Engineering a nanobody against the endoribonuclease YbeY

The target is YbeY from Desulfobacterales, a member of a bacterial enzyme family involved in ribosomal RNA maturation.

Target sequence: MDQIQTTARELLNALDKAEAELSLVVTDDEHIAEINRQYLKRSGPTNVIAFPMGDPEFPEVQPELLGDVIISLQTAEKEAVDAGYPVAERFTELLIHGILHLLGYDHETNDADARQMAEKSRVLTDHLKKTNLPENPGQMIAPV

Starting nanobody: EVQLVESGGGLVQAGGSLRLSCVASGINVRYAALAWYRQPPGNERDWVATIIYVSTYYADSVKGRFTVSRDNAKNTLYLQMNSLEPEDTATYYCWDKGDRIWGQGTLVTVSS

Here is the predicted structure of the unmutated complex.
């Protein structure tokens, strides 16, 4: 648990967002699927959802409050097993993805944005490896 | 089909408390991203508080005085307002961020 929070703080520091706040929520496929339906109007579970606090129509919200990153550990485990690599590494990839979405990066609109996000993801991954942060972030399941 | 209905507003003395309700239909408040906004007379709508799944967020002007919560069984979002000040006088709106739907609002008047 402390390792996940440390990783998130290190990522925010590397992004020059030392004063930013976010919430990390680890859940399962059933809960994230309902969140996905209610918020994004999409069917089924997904691996990560980013909930930015900011809204283009109501930009007055406090900018240091980034929002939530919600990860399905169940999907992360399945993806890691299917791809043949550690769950902790997959979880870290999803955490980076969620944080970048909170900061306004996008990979679904056009190829240039997708390349920018992918490059930033690689830089952050390299940063974490160079700082020797633990790869086993611990399990945080919050059944609600 | 999504509907939000606010209630619980009224006239209250400064220092008093009120609890506002927002009853939802067409969504499940447990999983919805919901917020409270308020519109003081003659002014724009201001953000008050947001609840996203298990996380809550508050505007600085209401931190420590207001609490957002929900009752999943009643499909209802609440705003508990304590230590009310005349500056809290406004029409309070429930907002569904995902569907971009407002409720009709409930008026809170805080008298000196």
């Amino acid at each position: 648990m402390d390792q996940i929070q440390t990783t998130a703080r290190e990522l925010l520091n590397a992004l020059d967002k030392a004063e930013a706040e976010l919430s990390l929520v680890v859940t399962d496929d059933e809960h994230i699927a309902e969140i996905n339906r209610q918020y994004l109007k999409r069917s089924g579970p997904t691996n990560v959802i980013a909930f930015p606090m900011g809204d283009p129509e109501f930009p007055e919200v406090q900018p240091e409050l980034l929002g939530d990153v919600i990860i399905s550990l169940q999907t992360a485990e399945k993806e890691a097993v299917d791809a043949g690599y550690p769950v902790a590494e997959r979880f870290t990839e999803l955490l980076i993805h969620g944080i970048l979405h909170l900061l306004g990066y996008d990979h679904e609109t056009n190829d240039a944005d997708a390349r920018q996000m992918a490059e930033k993801s690689r830089v952050l991954t390299d940063h974490l490896k160079k700082t020797n942060l633990p790869e086993n972030p611990g399990q945080m399941i919050a059944p609600v | 089909e999504v509907q939000l209905v606010e209630s619980g507003g009224g006239l209250v003395q400064a220092g008093g408390s009120l609890r506002l309700s927002c009853v939802a239909s067409g969504i499940n408040v447990r999983y919805a991203a919901l917020a409270w906004y308020r519109q003081p007379p003659g002014n724009e709508r201001d953000w008050v508080a947001t609840i996203i799944y298990v996380s809550t967020y508050y505007a600085d002007s209401v931190k420590g005085r207001f609490t957002v919560s929900r009752d999943n069984a009643k499909n209802t979002l609440y705003l508990q307002m304590n230590s009310l000040e005349p500056e809290d006088t406004a029409t309070y709106y429930c907002w569904d961020k995902g569907d971009r739907i407002w409720g009709q609002g409930t008026l809170v008047t805080v008298s000196s």

Residues are numbered sequentially along each chain, without an antibody numbering scheme, and every edit is to the binder. All structures and binding outcomes here come from computation, not measurement.

The site on the target spans strands bearing Val25, Phe51, Asp68 and Ile70, a helix bearing Ile35 and Gln38, and a loop containing Met53, Asp55, Phe58 and Pro63. Initially, the binder's CDR1 meets the helix, CDR2 lies against the strands, and CDR3 and nearby framework residues face the loop.

1. Tyr57Met, in CDR2, seems to help predicted binding. The tyrosine hydrogen-bonds to target Ser23, Asp68 and the Gly67 backbone. Methionine gives up these bonds and rests against target Met53, Pro63 and Leu65. The binder shifts, bringing its Ile52 against target Met53 and Gly67, so removing the ring may allow a better overall fit. The edit is kept.

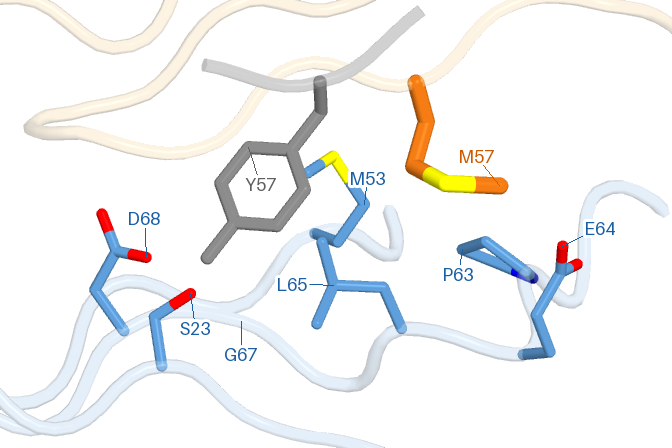
Tyr57Met near target Ser23, Met53, Pro63, Leu65 and Asp68, with the old side chain gray, the new one orange and target residues blue. Only one of the repeated predictions is pictured each time, with dashes for its possible hydrogen bonds; a bond that most other predictions lack is treated as absent in the text.

2. With Ile52Leu and Thr56Arg in CDR2, the binder is predicted to outbind the best design so far. Leucine retains isoleucine's contacts with target Phe51, Met53, Gly67 and Asp68 and adds Pro52, perhaps because its branching suits this surface. Position 56 only grazes the target with either residue. Their separate effects are unknown, and both edits are carried forward.

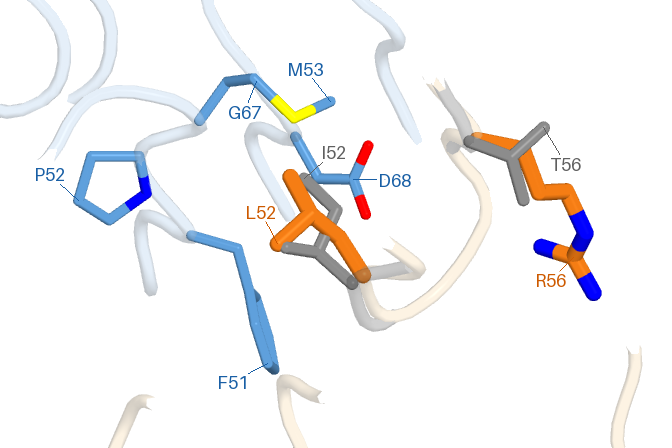
Ile52Leu and Thr56Arg, with target Phe51, Pro52, Met53, Gly67 and Asp68.

3. Tyr31Arg, in CDR1, greatly destabilizes the modelled complex. The tyrosine lies along the target helix at Glu34, Ile35 and Gln38, whereas the arginine variant has no reliable placement. A flexible, charged side chain may be a poor substitute for that broad ring. Tyrosine stays.

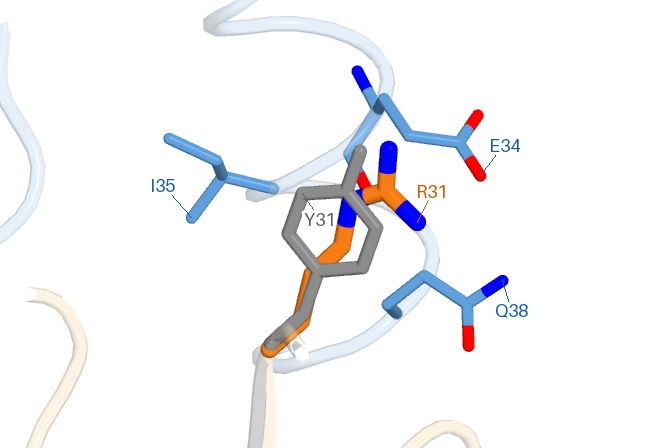
Tyr31Arg, laid onto the earlier pose, beside target Glu34, Ile35 and Gln38.

4. Lys97Met, in CDR3, makes the predicted binding much worse. Lysine forms a salt bridge with target Asp55 and a hydrogen bond to the Gly54 backbone. Methionine is similarly long but lacks the charged amino group, which may explain why the variant cannot be docked with confidence. The edit is dropped.

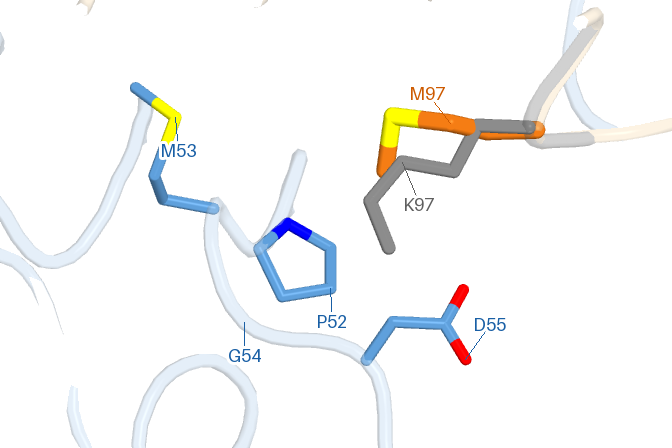
Lys97Met, laid onto the earlier pose, near target Pro52, Met53, Gly54 and Asp55.

5. Leu52Asn with Lys97Arg probably impairs binding in the model. Asparagine hydrogen-bonds to the backbone of target Phe51 and Pro52 but loses leucine's packing against Met53, Gly67 and Asp68. Arginine keeps the bridge to target Asp55 and adds backbone bonds, while binder Arg100 loses its own bridge to that aspartate. The extra hydrogen bonds apparently fail to cover these losses, and neither edit is kept.

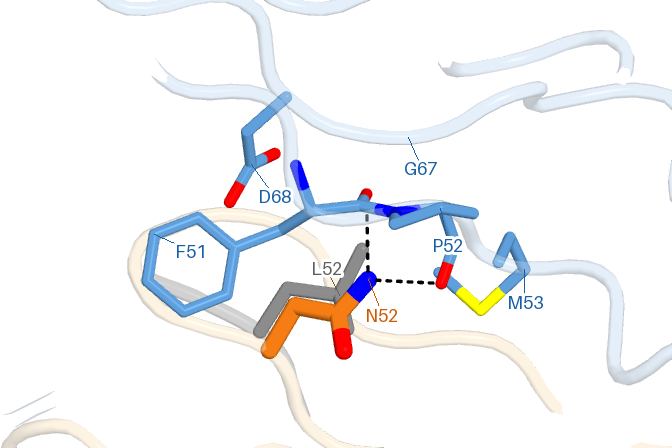
Leu52Asn, with target Phe51, Pro52, Met53, Gly67 and Asp68.

6. Against the best design so far, the Met57Ala variant is predicted to be the stronger binder. Alanine still touches target Met53 and Pro63. In CDR3, Trp95 now reaches target Asp55, and Lys97 bonds to the backbone of target Pro52. A smaller side chain may let the target loop settle more snugly against the binder. Alanine is adopted.

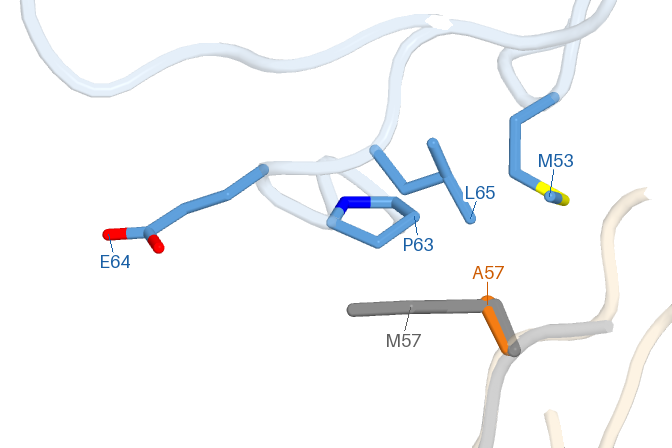
Met57Ala beside target Met53, Pro63, Glu64 and Leu65.

7. Ala33Met with Ser55Asp seems to hurt predicted binding badly. Ala33 in CDR1 touches target Tyr39, and Ser55 in CDR2 hydrogen-bonds to target Ser23 and Asp68. The variant yields no dependable pose. Methionine could crowd the interface, or the new aspartate could repel Asp68, but this step cannot distinguish the two. Both are discarded.

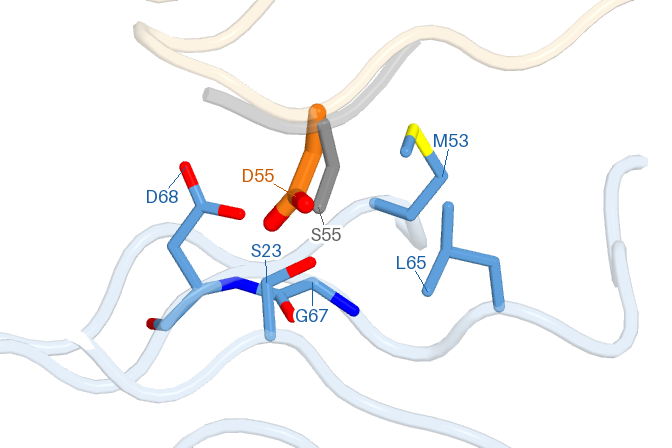
Ser55Asp, laid onto the earlier pose, near target Ser23, Leu65 and Asp68.

8. With Tyr31Gln and Tyr53Asn, the modelled binder underperforms the best design so far. Gln31 keeps target Ile35 and Gln38 but loses Glu34. Asn53, in CDR2, keeps target Phe51, Ile70 and a backbone bond to Asp68, but loses Ile35. Two smaller amides probably cover this partly hydrophobic surface less well than two rings. Both tyrosines remain.

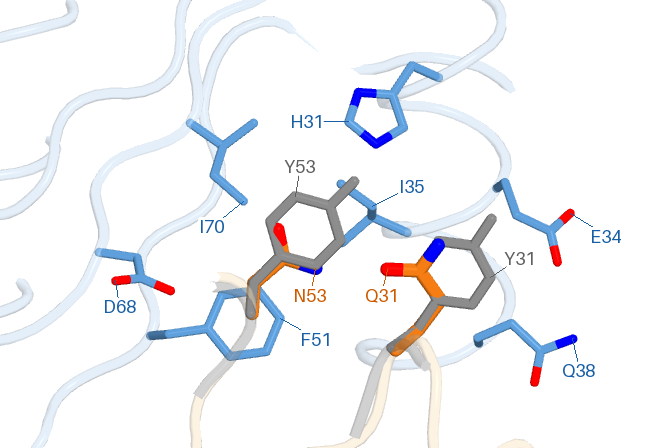
Tyr31Gln and Tyr53Asn against target Glu34, Ile35, Gln38, Phe51 and Ile70.

9. Thr50Tyr with Arg56Asn, both in CDR2, strongly destabilizes the predicted complex. Tyrosine keeps threonine's contact with target Met53 and adds Val61, while position 56 stays at the fringe. The contacts do not explain the loss, and neither edit is retained.

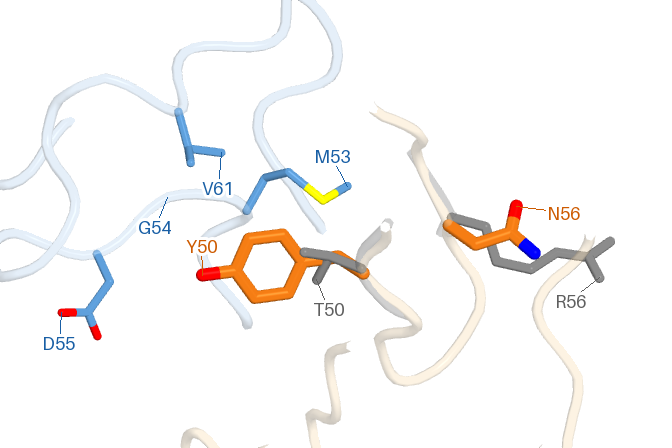
Thr50Tyr and Arg56Asn, with target Met53, Gly54, Asp55 and Val61.

10. Leu52Tyr makes the binder's expected affinity far lower. Tyrosine keeps target Met53 and hydrogen-bonds to Glu60, but leaves Phe51, Gly67 and Asp68. Binder Thr50 also loses target Met53. The ring seems too large for the space leucine fills, so leucine stays.

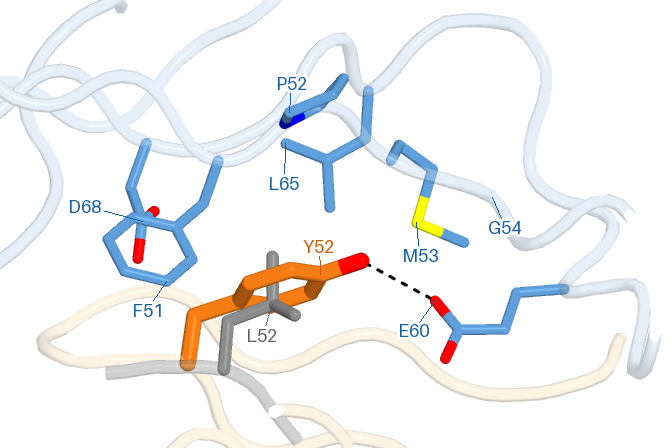
Leu52Tyr among target Phe51, Met53, Glu60 and Asp68.

11. Leu52Phe with Val54Ile, in CDR2, is predicted to impair binding severely. The pose shifts, and phenylalanine trades target Met53 and Gly67 for Val25, Ile35 and Ile70. Binder Tyr53 loses target Phe51, Ile70 and its backbone bond to Asp68. Ile54 makes no lasting contact, whereas valine touches target Val25 and bonds to Asp68 through its backbone. The pair is rejected.

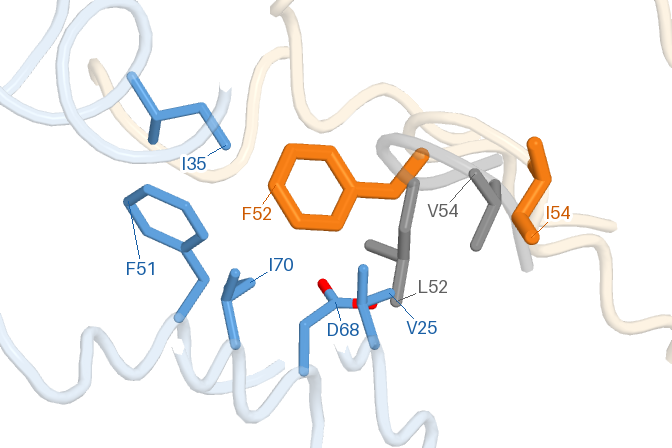
Leu52Phe and Val54Ile, with the old binder laid onto the new pose, near target Val25, Ile35, Phe51, Asp68 and Ile70.

12. The variant with Leu52Phe alone is, by prediction, a much weaker binder than the best design so far. The ring again leaves target Met53 and Gly67 for Ile35 and Ile70, and binder Tyr53 again loses target Phe51 and its Asp68 bond. Phenylalanine is thus enough to cause a large loss, probably by intruding on its neighbour's place. It is dropped.

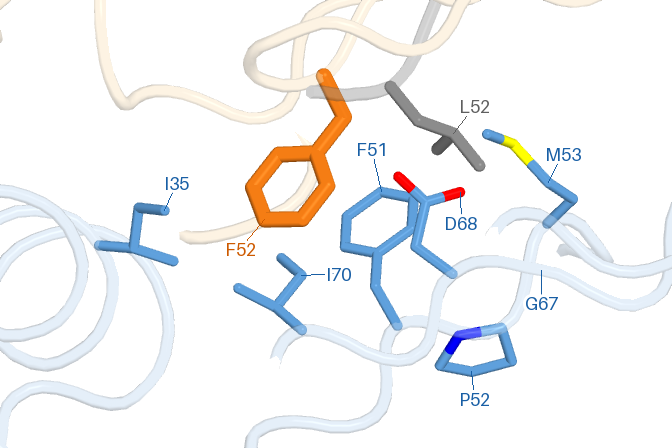
Leu52Phe among target Ile35, Phe51, Met53, Asp68 and Ile70.

13. Tyr53Phe with Arg100Lys seems to hurt binding in the model. Phenylalanine preserves tyrosine's contacts and adds target Val25. In CDR3, lysine loses arginine's salt bridges to target Asp55 and Glu57. Those lost bridges offer a plausible explanation, although the edits are not tested separately. Neither is kept.

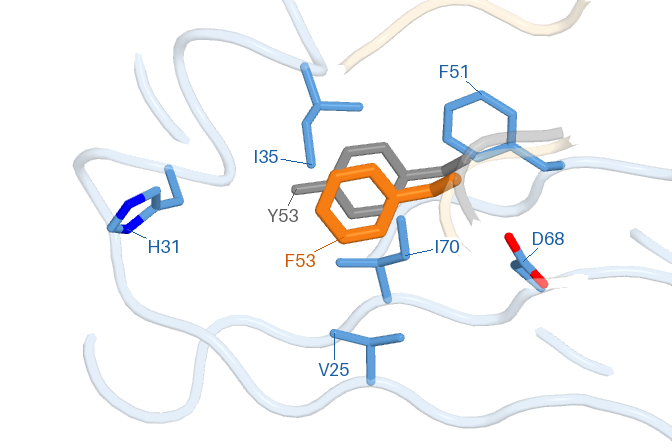
Tyr53Phe beside target Val25, Ile35, Phe51, Asp68 and Ile70.

14. With Arg56Phe in place, predicted binding roughly matches that of the best design so far. Both side chains only brush target Met53 and Leu65, which probably explains why exchanging a charge for a ring matters so little. Arginine stays.

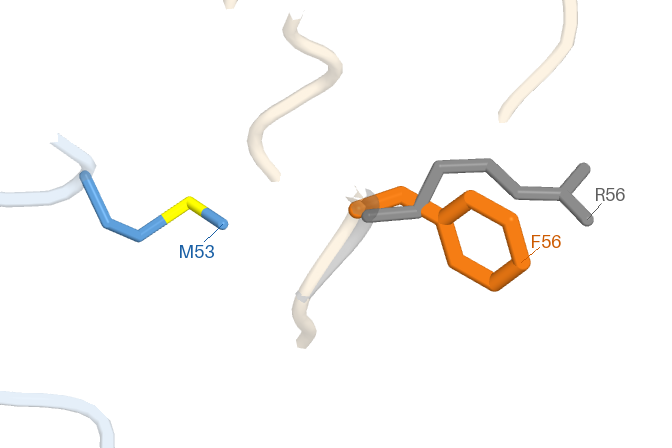
Arg56Phe near target Met53.

15. Ala57Lys destabilizes the computed complex. Lysine touches target Met53 and Pro63 as alanine does, but binder Trp47 loses target Pro63 and binder Lys97 loses its bond to target Pro52. As with methionine, a long side chain here may disturb the fit nearby. Alanine is retained.

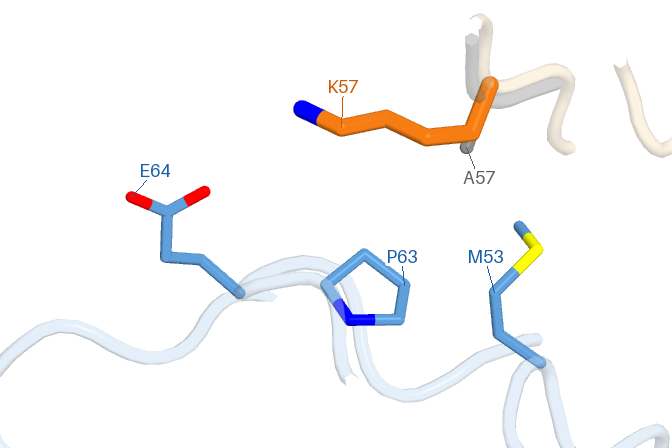
Ala57Lys beside target Met53, Pro63 and Glu64.

The best design overall comes from step 6 and differs from the start by Ile52Leu, Thr56Arg and Tyr57Ala. It is predicted to bind far better than the starting nanobody, with a confidently modelled interface.

Final sequence: EVQLVESGGGLVQAGGSLRLSCVASGINVRYAALAWYRQPPGNERDWVATILYVSRAYADSVKGRFTVSRDNAKNTLYLQMNSLEPEDTATYYCWDKGDRIWGQGTLVTVSS

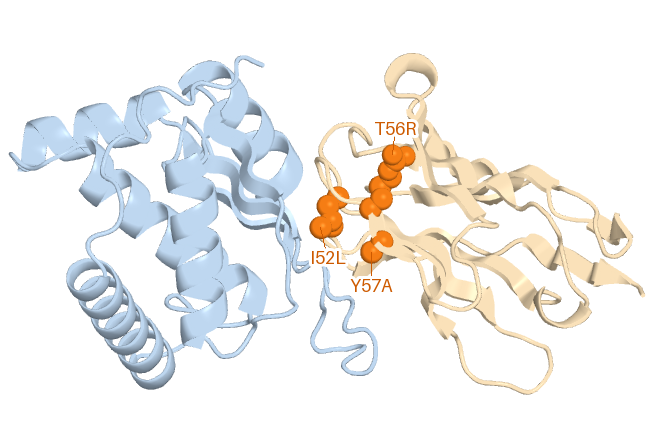
The final complex, with the target pale blue, the binder pale orange and side chains that differ from the start as orange spheres.

Against this target, the predictions favor a medium-sized aliphatic residue at binder position 52, with leucine lying against target Phe51 and Met53, and a small alanine at 57. They favor keeping the binder's aromatic Tyr31 and Tyr53 over the target helix and strands, and its Val54 and Ser55 bonded to target Asp68. The target's acidic Asp55 and Glu57 appear to want positive partners, supplied by binder Lys97 and Arg100. Binder Trp47, Trp95 and Trp102 also cover the target loop but remain untested, while position 56 accepts arginine or phenylalanine alike.

The predictions argue against rings at binder position 52, bulky or long side chains at 57, arginine at 31 and methionine in place of the charge at 97. Evidence from paired edits also suggests caution over bulk at 33 or 50, an acid at 55, amides at 31, 52 or 53, and lysine at 100.